# Side-chain swaps in a minibinder against a DUF6673 domain-containing protein

The binder covers a largely helical surface of its target, a DUF6673 domain-containing protein. Hydrophobic side chains from several helices form the middle of this surface, with a loop along one side and charged residues around the rim. The binder is a 63-residue minibinder that meets it with two helices.

Target sequence: MIINGVELEDLDIYDVEVAEKYEKVIENINKNQKFEGLKDSVVIRKLCEEIFNVFNELFGEGTDRKVFGDRVNLKICLEAFASLTDQINSQKEELENIVSKYSPNRAQRRAKK

Starting binder: QNKLTKKEAKEEIQIKQKQIRTLLSEYGYYASFDDDDAYKIRAKILSEILSLFKEILELQLNN

All structures here are models, and every effect on binding is a computed estimate, untested by experiment. Each round makes one or more swaps in the incumbent, the best design so far.

## Round 1: Leu24Met, Ile49Trp and Gln60Tyr

The sequence containing Leu24Met, Ile49Trp and Gln60Tyr is predicted to bind far more loosely than the start, which remains the incumbent. Binder Leu24 and Ile49 originally share target Leu78, while binder Gln60 hydrogen-bonds to target Tyr22. The variant cannot be placed reliably on the target. Crowding by the new rings is plausible, but no single swap can be blamed.

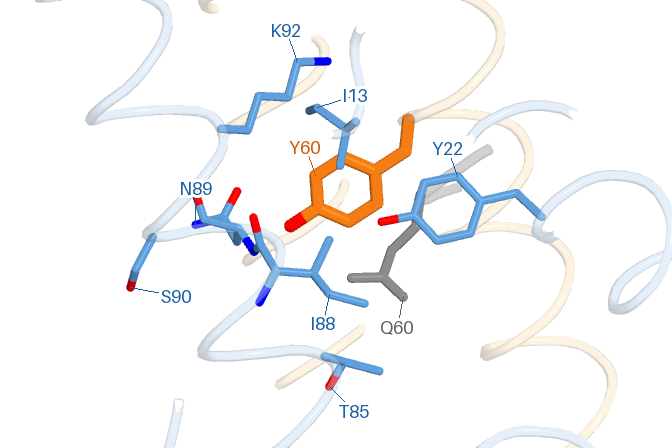
Gln60Tyr near target Tyr22, Thr85 and Lys92, with the old side chain gray, the new one orange and target residues blue. Dashes in these pictures mark polar contacts in a single prediction; some don't hold up in repeat predictions, and the text doesn't count them.

## Round 2: Phe53Ile

Phe53Ile is predicted to strengthen binding greatly and is carried forward. On the binder's second helix, Phe53 touches target Ile29, Glu50, Ile51, Val54 and Phe81; isoleucine keeps only Ile51 and Phe81. The ring may be too bulky for this hydrophobic site, with a compact side chain letting the helix settle better.

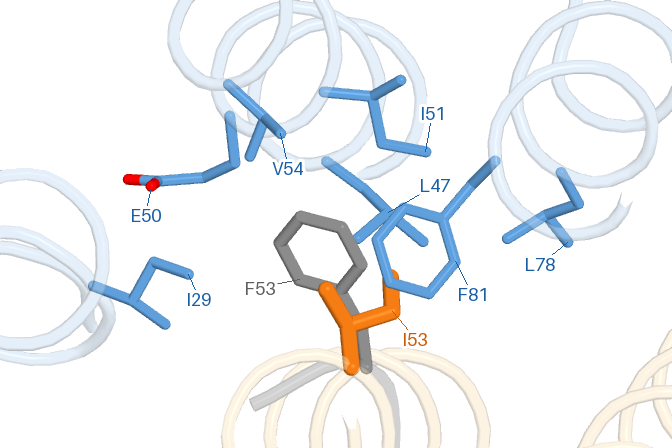
Phe53Ile among target Ile29, Glu50, Ile51, Val54 and Phe81.

## Round 3: Leu24Trp

Modelled binding after Leu24Trp is on par with that of the incumbent, which stays. Either side chain reaches from the first helix to target Leu74, Lys75 and Leu78. The larger ring finds no new partner, and binder Ile20 and Tyr27 lose their contacts with that patch.

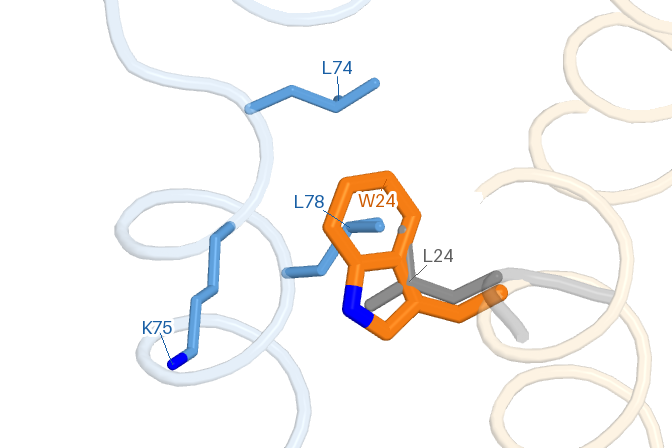
Leu24Trp beside target Leu74, Lys75 and Leu78.

## Round 4: Arg42Tyr

Arg42Tyr is computed to be an affinity-reducing change and is dropped. Binder Arg42 forms a salt bridge with target Asp40. Tyrosine still lies against the aspartate but offers no positive charge, which probably accounts for the loss.

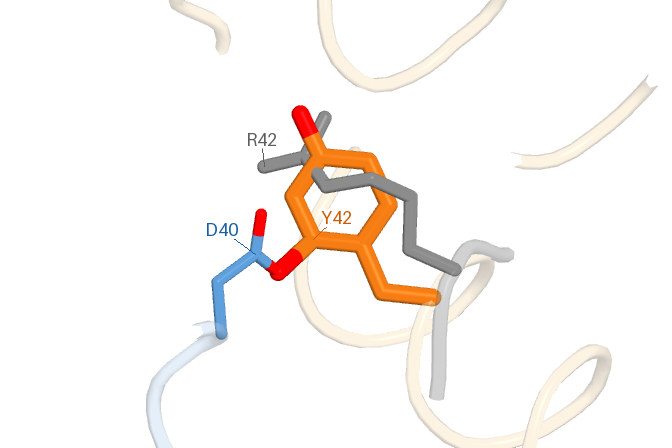
Arg42Tyr next to target Asp40.

## Round 5: Lys6Leu

The binder takes Lys6Leu, with no net effect expected on binding. Lysine, early in the first helix, hydrogen-bonds to target Tyr14 and pairs with target Glu96. Leucine instead rests along target Lys92, Glu93 and Glu96, apparently an even trade of polar bonds for packing. The incumbent stays.

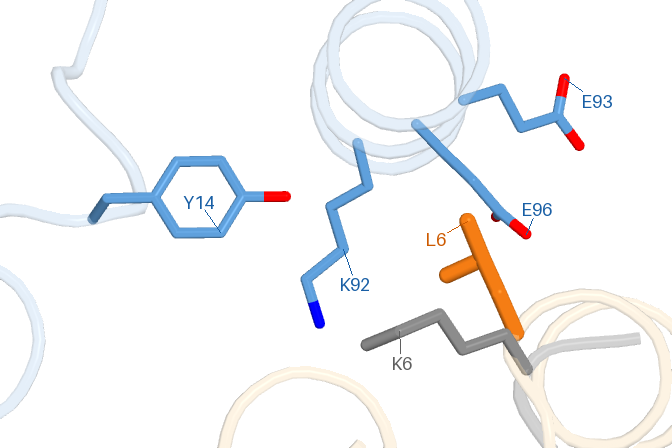
Lys6Leu with target Tyr14, Lys92, Glu93 and Glu96.

## Round 6: Lys10Ile

The sequence containing Lys10Ile is predicted to bind about as tightly as the incumbent and is set aside. The swap gives up a salt bridge to target Glu93 while keeping contact there and adding target Asn89 and Lys92. Again, packing seems to offset a lost charge pair.

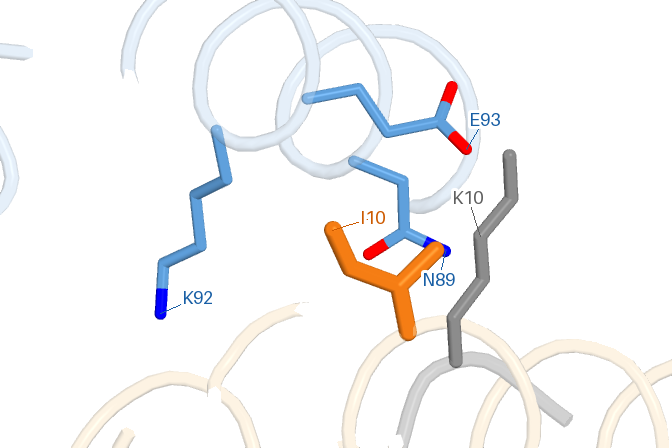
Lys10Ile facing target Asn89, Lys92 and Glu93.

## Round 7: Ala43Met

Ala43Met is predicted to strengthen binding and joins the incumbent. Alanine reaches only Phe35 in the target's loop, whereas methionine extends to target Asp40 and Val43 too. Binder Tyr39 also gains hydrogen bonds to the loop backbone, and binder Tyr27 bonds to target Asp40. The long, flexible side chain plausibly fills spare room and steadies its neighbours.

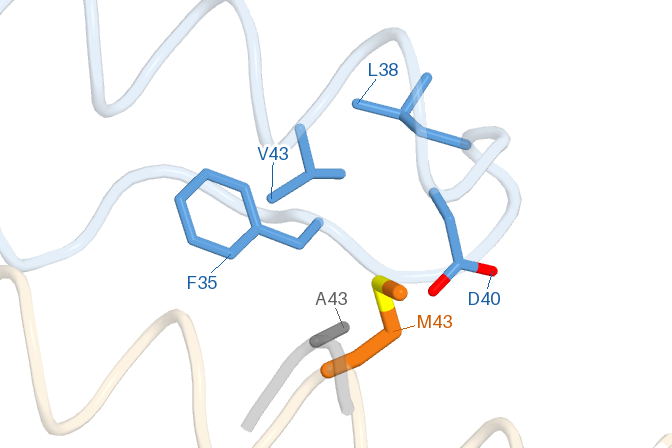
Ala43Met among target Phe35, Leu38, Asp40 and Val43.

## Round 8: Lys54Ile

Computed binding after Lys54Ile is level with the incumbent's, so lysine stays. Binder Lys54 hydrogen-bonds to the backbone of target Ile26 and Ile29. Isoleucine cannot, though it still touches target Ile29 and Lys31. Those bonds may be worth little in competition with water.

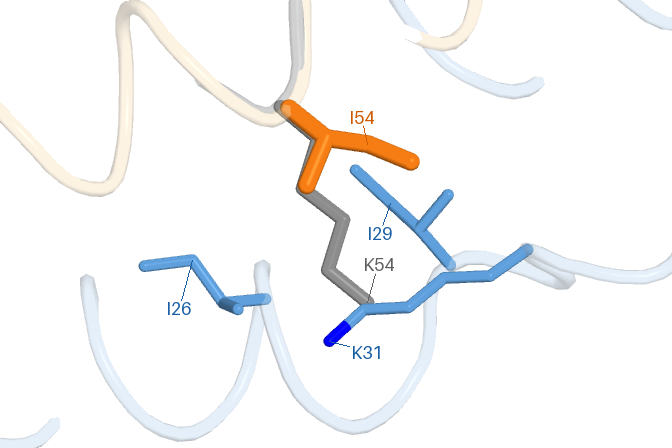
Lys54Ile beside target Ile26, Ile29 and Lys31.

## Round 9: Lys6Leu, Leu50Lys and Ser51Thr

Together, Lys6Leu, Leu50Lys and Ser51Thr are modelled as affinity-neutral and are not kept. Binder Leu6 again trades polar bonds for packing. Where binder Leu50 merely touches target Glu50, lysine forms a salt bridge and also bonds to the backbone of target Ile29 and Asn32. Binder Thr51 loses serine's contact with target Lys31. Gains and losses may cancel.

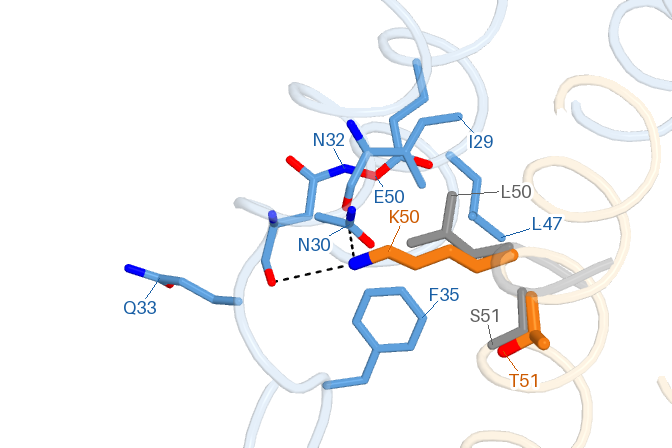
Leu50Lys and Ser51Thr near target Ile29, Asn32, Leu47 and Glu50.

## Round 10: Gln17Asn

The binder takes Gln17Asn, and the predicted result is no net change, leaving the incumbent in place. Glutamine hydrogen-bonds to target Asp86 and the backbone of target Ala82. The shorter amide touches Ala82 and bonds to target Thr85 instead, suggesting that this polar patch offers interchangeable partners.

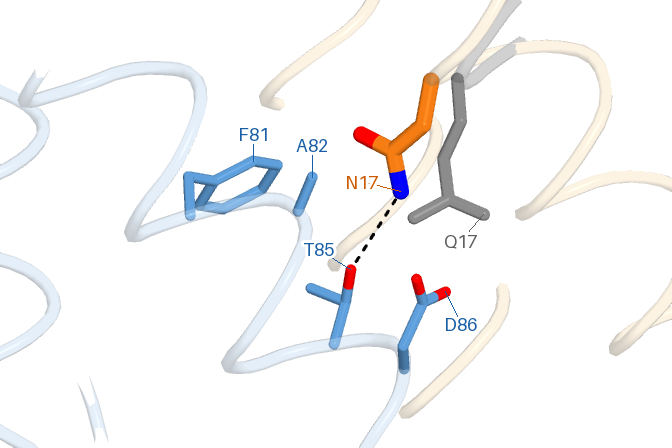
Gln17Asn with target Ala82, Thr85 and Asp86.

## Round 11: Tyr39Gln, Leu46Val and Ile53Val

The sequence containing Tyr39Gln, Leu46Val and Ile53Val is expected to bind more loosely and is dropped. Binder Tyr39 bonds to the backbone of target Phe35, Gly37 and Leu38; glutamine retains only Leu38. Both valines keep their predecessors' partners with less hydrocarbon. A weaker hold on the loop, thinner packing or both could be responsible.

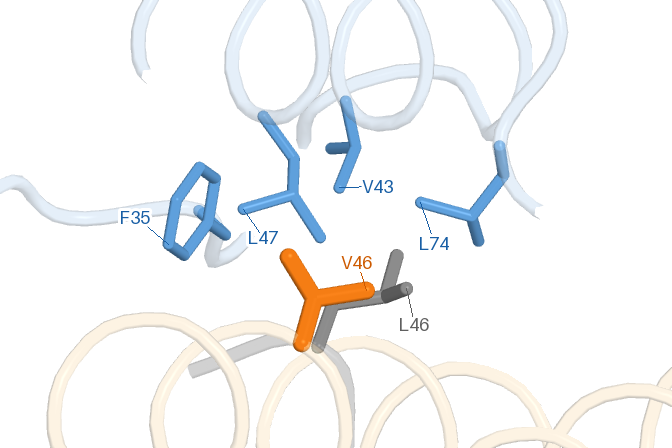
Leu46Val among target Phe35, Val43 and Leu47.

## Round 12: Ile53Leu

Ile53Leu is predicted to leave binding essentially unchanged, so isoleucine stays. Leucine keeps target Ile51 and Phe81 and adds target Leu78. The site appears indifferent to where an aliphatic side chain of this size branches.

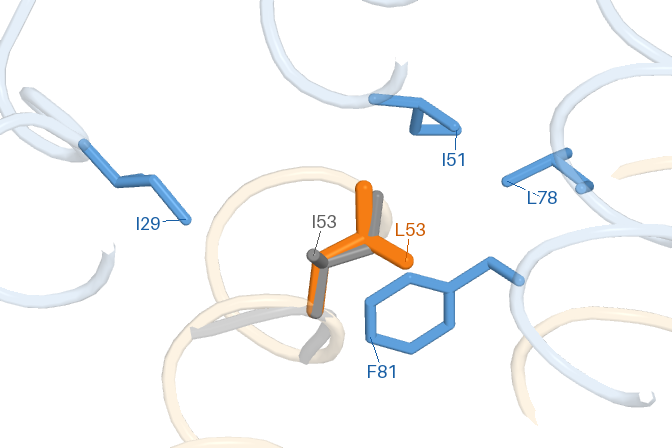
Ile53Leu beside target Ile51, Leu78 and Phe81.

## Round 13: Leu46Phe, Ser51Thr and Glu58Ile

Modelled binding after Leu46Phe, Ser51Thr and Glu58Ile is comparable to the incumbent's, and none is kept. Binder Phe46 adds target Ile44 and Leu74 to leucine's partners, Phe35, Val43 and Leu47. However, binder Tyr27 loses target Ile44, so packing may simply be redistributed. Binder Thr51 only grazes target Lys31, and binder Ile58 meets target Ile26 as glutamate does.

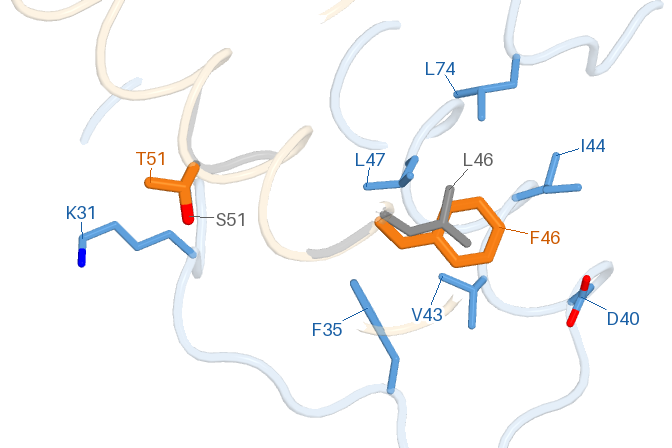
Leu46Phe and Ser51Thr with target Lys31, Phe35, Val43, Ile44 and Leu47.

## Round 14: Ile56Met

Ile56Met is an affinity-neutral change in the model, and the incumbent stands. Both side chains lie against target Phe81 and Thr85, so methionine's extra reach seems to have nothing further to cover.

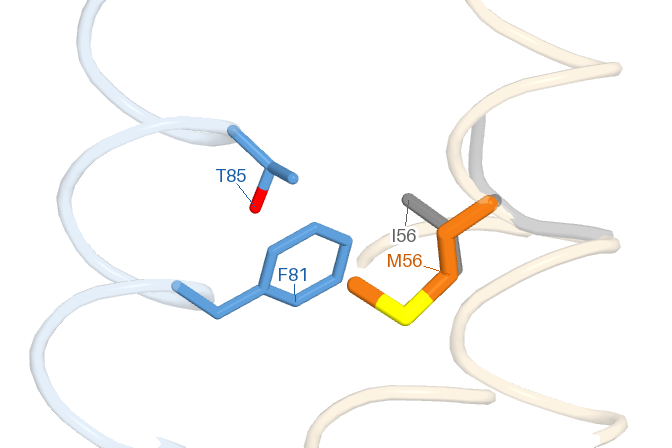
Ile56Met against target Phe81 and Thr85.

## Round 15: Tyr39Met, Leu46Gln and Ile53Tyr

The binder takes Tyr39Met, Leu46Gln and Ile53Tyr. Severe impairment of binding is predicted, and all are dropped. No dependable complex emerges, so any explanation rests on the old contacts. The swaps remove the tyrosine that bonds to the target's loop, put an amide into a hydrophobic patch and return a ring to binder position 53. Their separate costs are unknown.

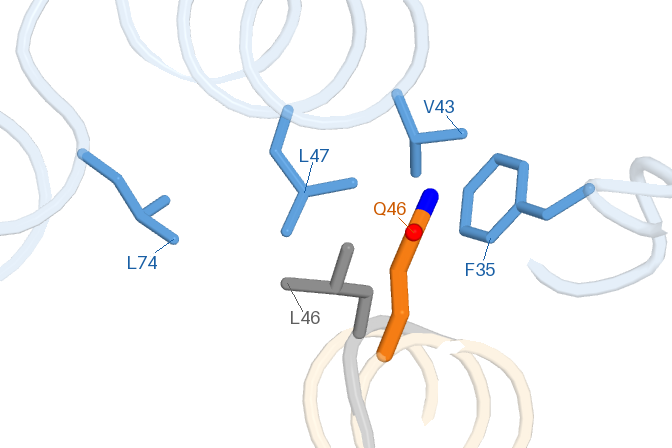
Leu46Gln, laid onto the earlier design's pose, near target Phe35, Val43 and Leu47.

## Round 16: Ile13Thr, Gln17His and Ile56Met

The sequence containing Ile13Thr, Gln17His and Ile56Met binds with about the same computed tightness and is set aside. Binder Ile13 hardly reaches the target, whereas threonine hydrogen-bonds to target Asn89. Binder His17 bonds to target Thr85 in place of Ala82 and Asp86, and binder Met56 keeps only target Phe81. Contacts shift without evident benefit.

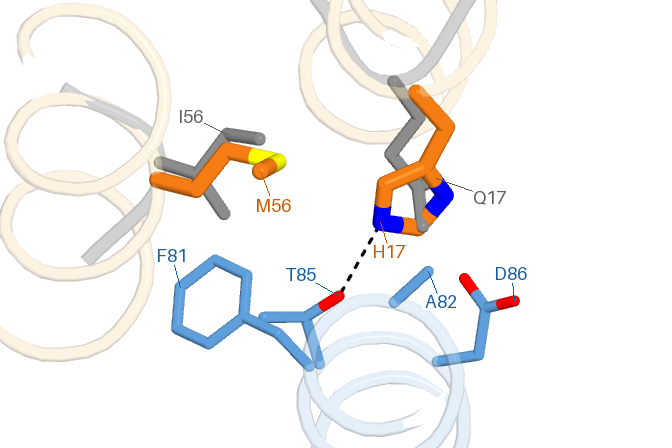
Gln17His and Ile56Met beside target Phe81, Ala82, Thr85 and Asp86.

## Round 17: Ile53Val

Ile53Val is predicted to leave binding much as it is, and isoleucine remains. Valine still reaches target Ile51 and Phe81. Its neutrality here suggests that the loss in round 11 comes from Tyr39Gln, Leu46Val or the swaps acting in combination.

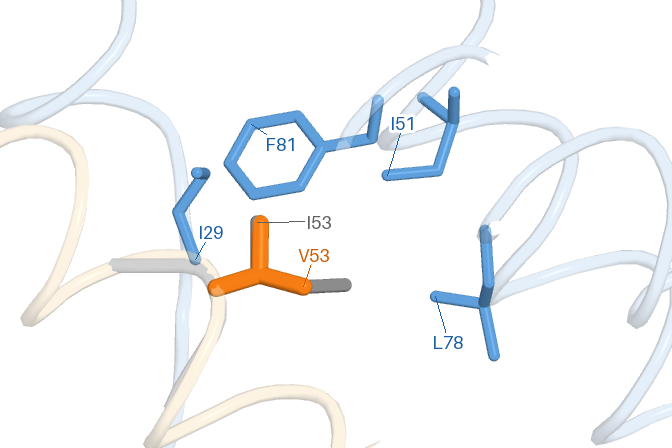
Ile53Val among target Ile29, Ile51, Leu78 and Phe81.

## Round 18: Lys6Leu, Lys10Ile and Ser32Lys

Predicted binding after Lys6Leu, Lys10Ile and Ser32Lys is better than the incumbent's, and all three are carried forward. Salt bridges give way to packing, with binder Leu6 along target Lys92, Glu93 and Glu96, and binder Ile10 against target Asn89 and Glu93. Binder position 32 makes no lasting target contact before or after. Lys6Leu and Lys10Ile are each neutral on an earlier incumbent, and Ser32Lys is untested alone, so the contacts leave the gain unexplained.

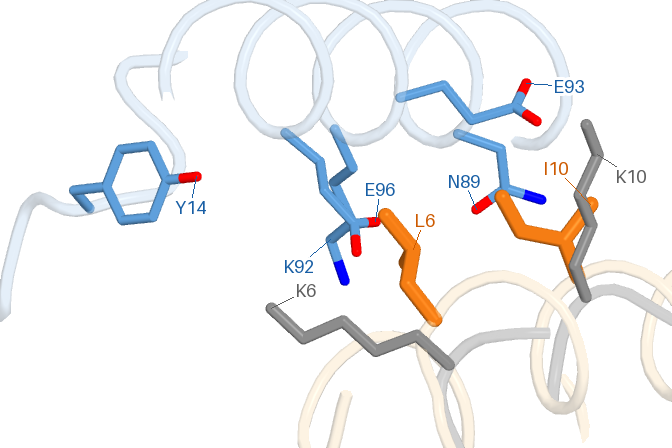
Lys6Leu and Lys10Ile with target Tyr14, Asn89, Lys92, Glu93 and Glu96.

## Round 19: Leu57Trp

Leu57Trp is modelled as an affinity-reducing change and is dropped. Binder Leu57 sits among target Tyr22, Ile26, Val54 and Phe81. Tryptophan adds target Val25 and Leu58 and a bond to the Tyr22 backbone, but binder Gln17, Ile49 and Leu50 lose contacts. The ring may wedge into its own site at their expense.

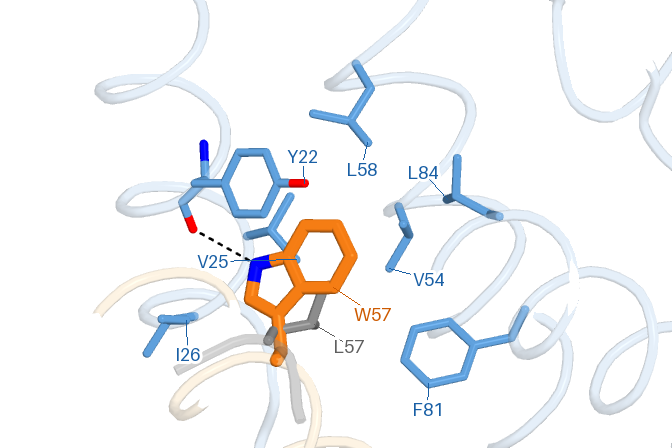
Leu57Trp among target Tyr22, Val25, Ile26, Val54, Leu58 and Phe81.

## The design with Lys6Leu, Lys10Ile, Ser32Lys, Ala43Met and Phe53Ile

The round 18 design ranks best overall. It is predicted to bind far better than the start, with a confidently modelled interface.

Final binder: QNKLTLKEAIEEIQIKQKQIRTLLSEYGYYAKFDDDDAYKIRMKILSEILSLIKEILELQLNN

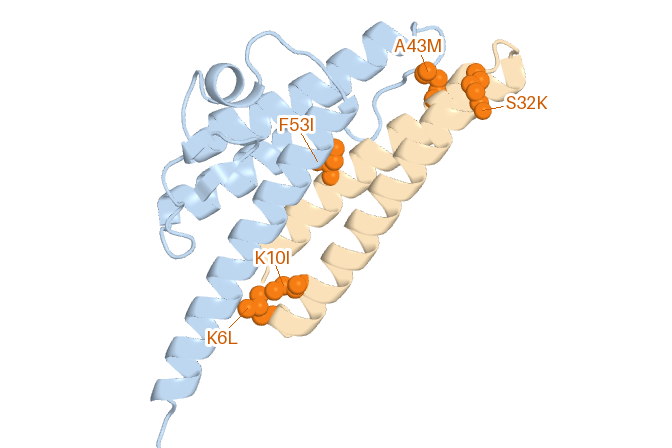
The whole final complex, with the target pale blue, the binder pale orange and side chains that differ from the start as orange spheres.

## What this target wants

The predictions favor a hydrophobic face on the binder's second helix, built from positions 43, 46, 49, 53, 56 and 57 and flanked by binder Ile20 and Leu24. Position 53 does best with a compact aliphatic residue against target Ile51 and Phe81; isoleucine, leucine and valine rank alike. Position 43 prefers methionine to alanine beside target Phe35. Leucine suits 46 and 57, and 56 accepts isoleucine or methionine.

Around that core, the models favor binder Arg42 opposite target Asp40 and, less certainly, binder Tyr39 against the loop backbone. Binder position 17 tolerates several hydrogen-bonding side chains. Binder Leu6, Ile10 and Lys32 have support as an improvement only as a set.

The predictions argue against phenylalanine at binder position 53, tryptophan at 57 and tyrosine in place of the charge at 42. Smaller or polar residues at 46 and large rings at 49 or 60 are suspect, though seen only in combined swaps. In the core, a side chain that fits appears to matter more than one that touches many target residues.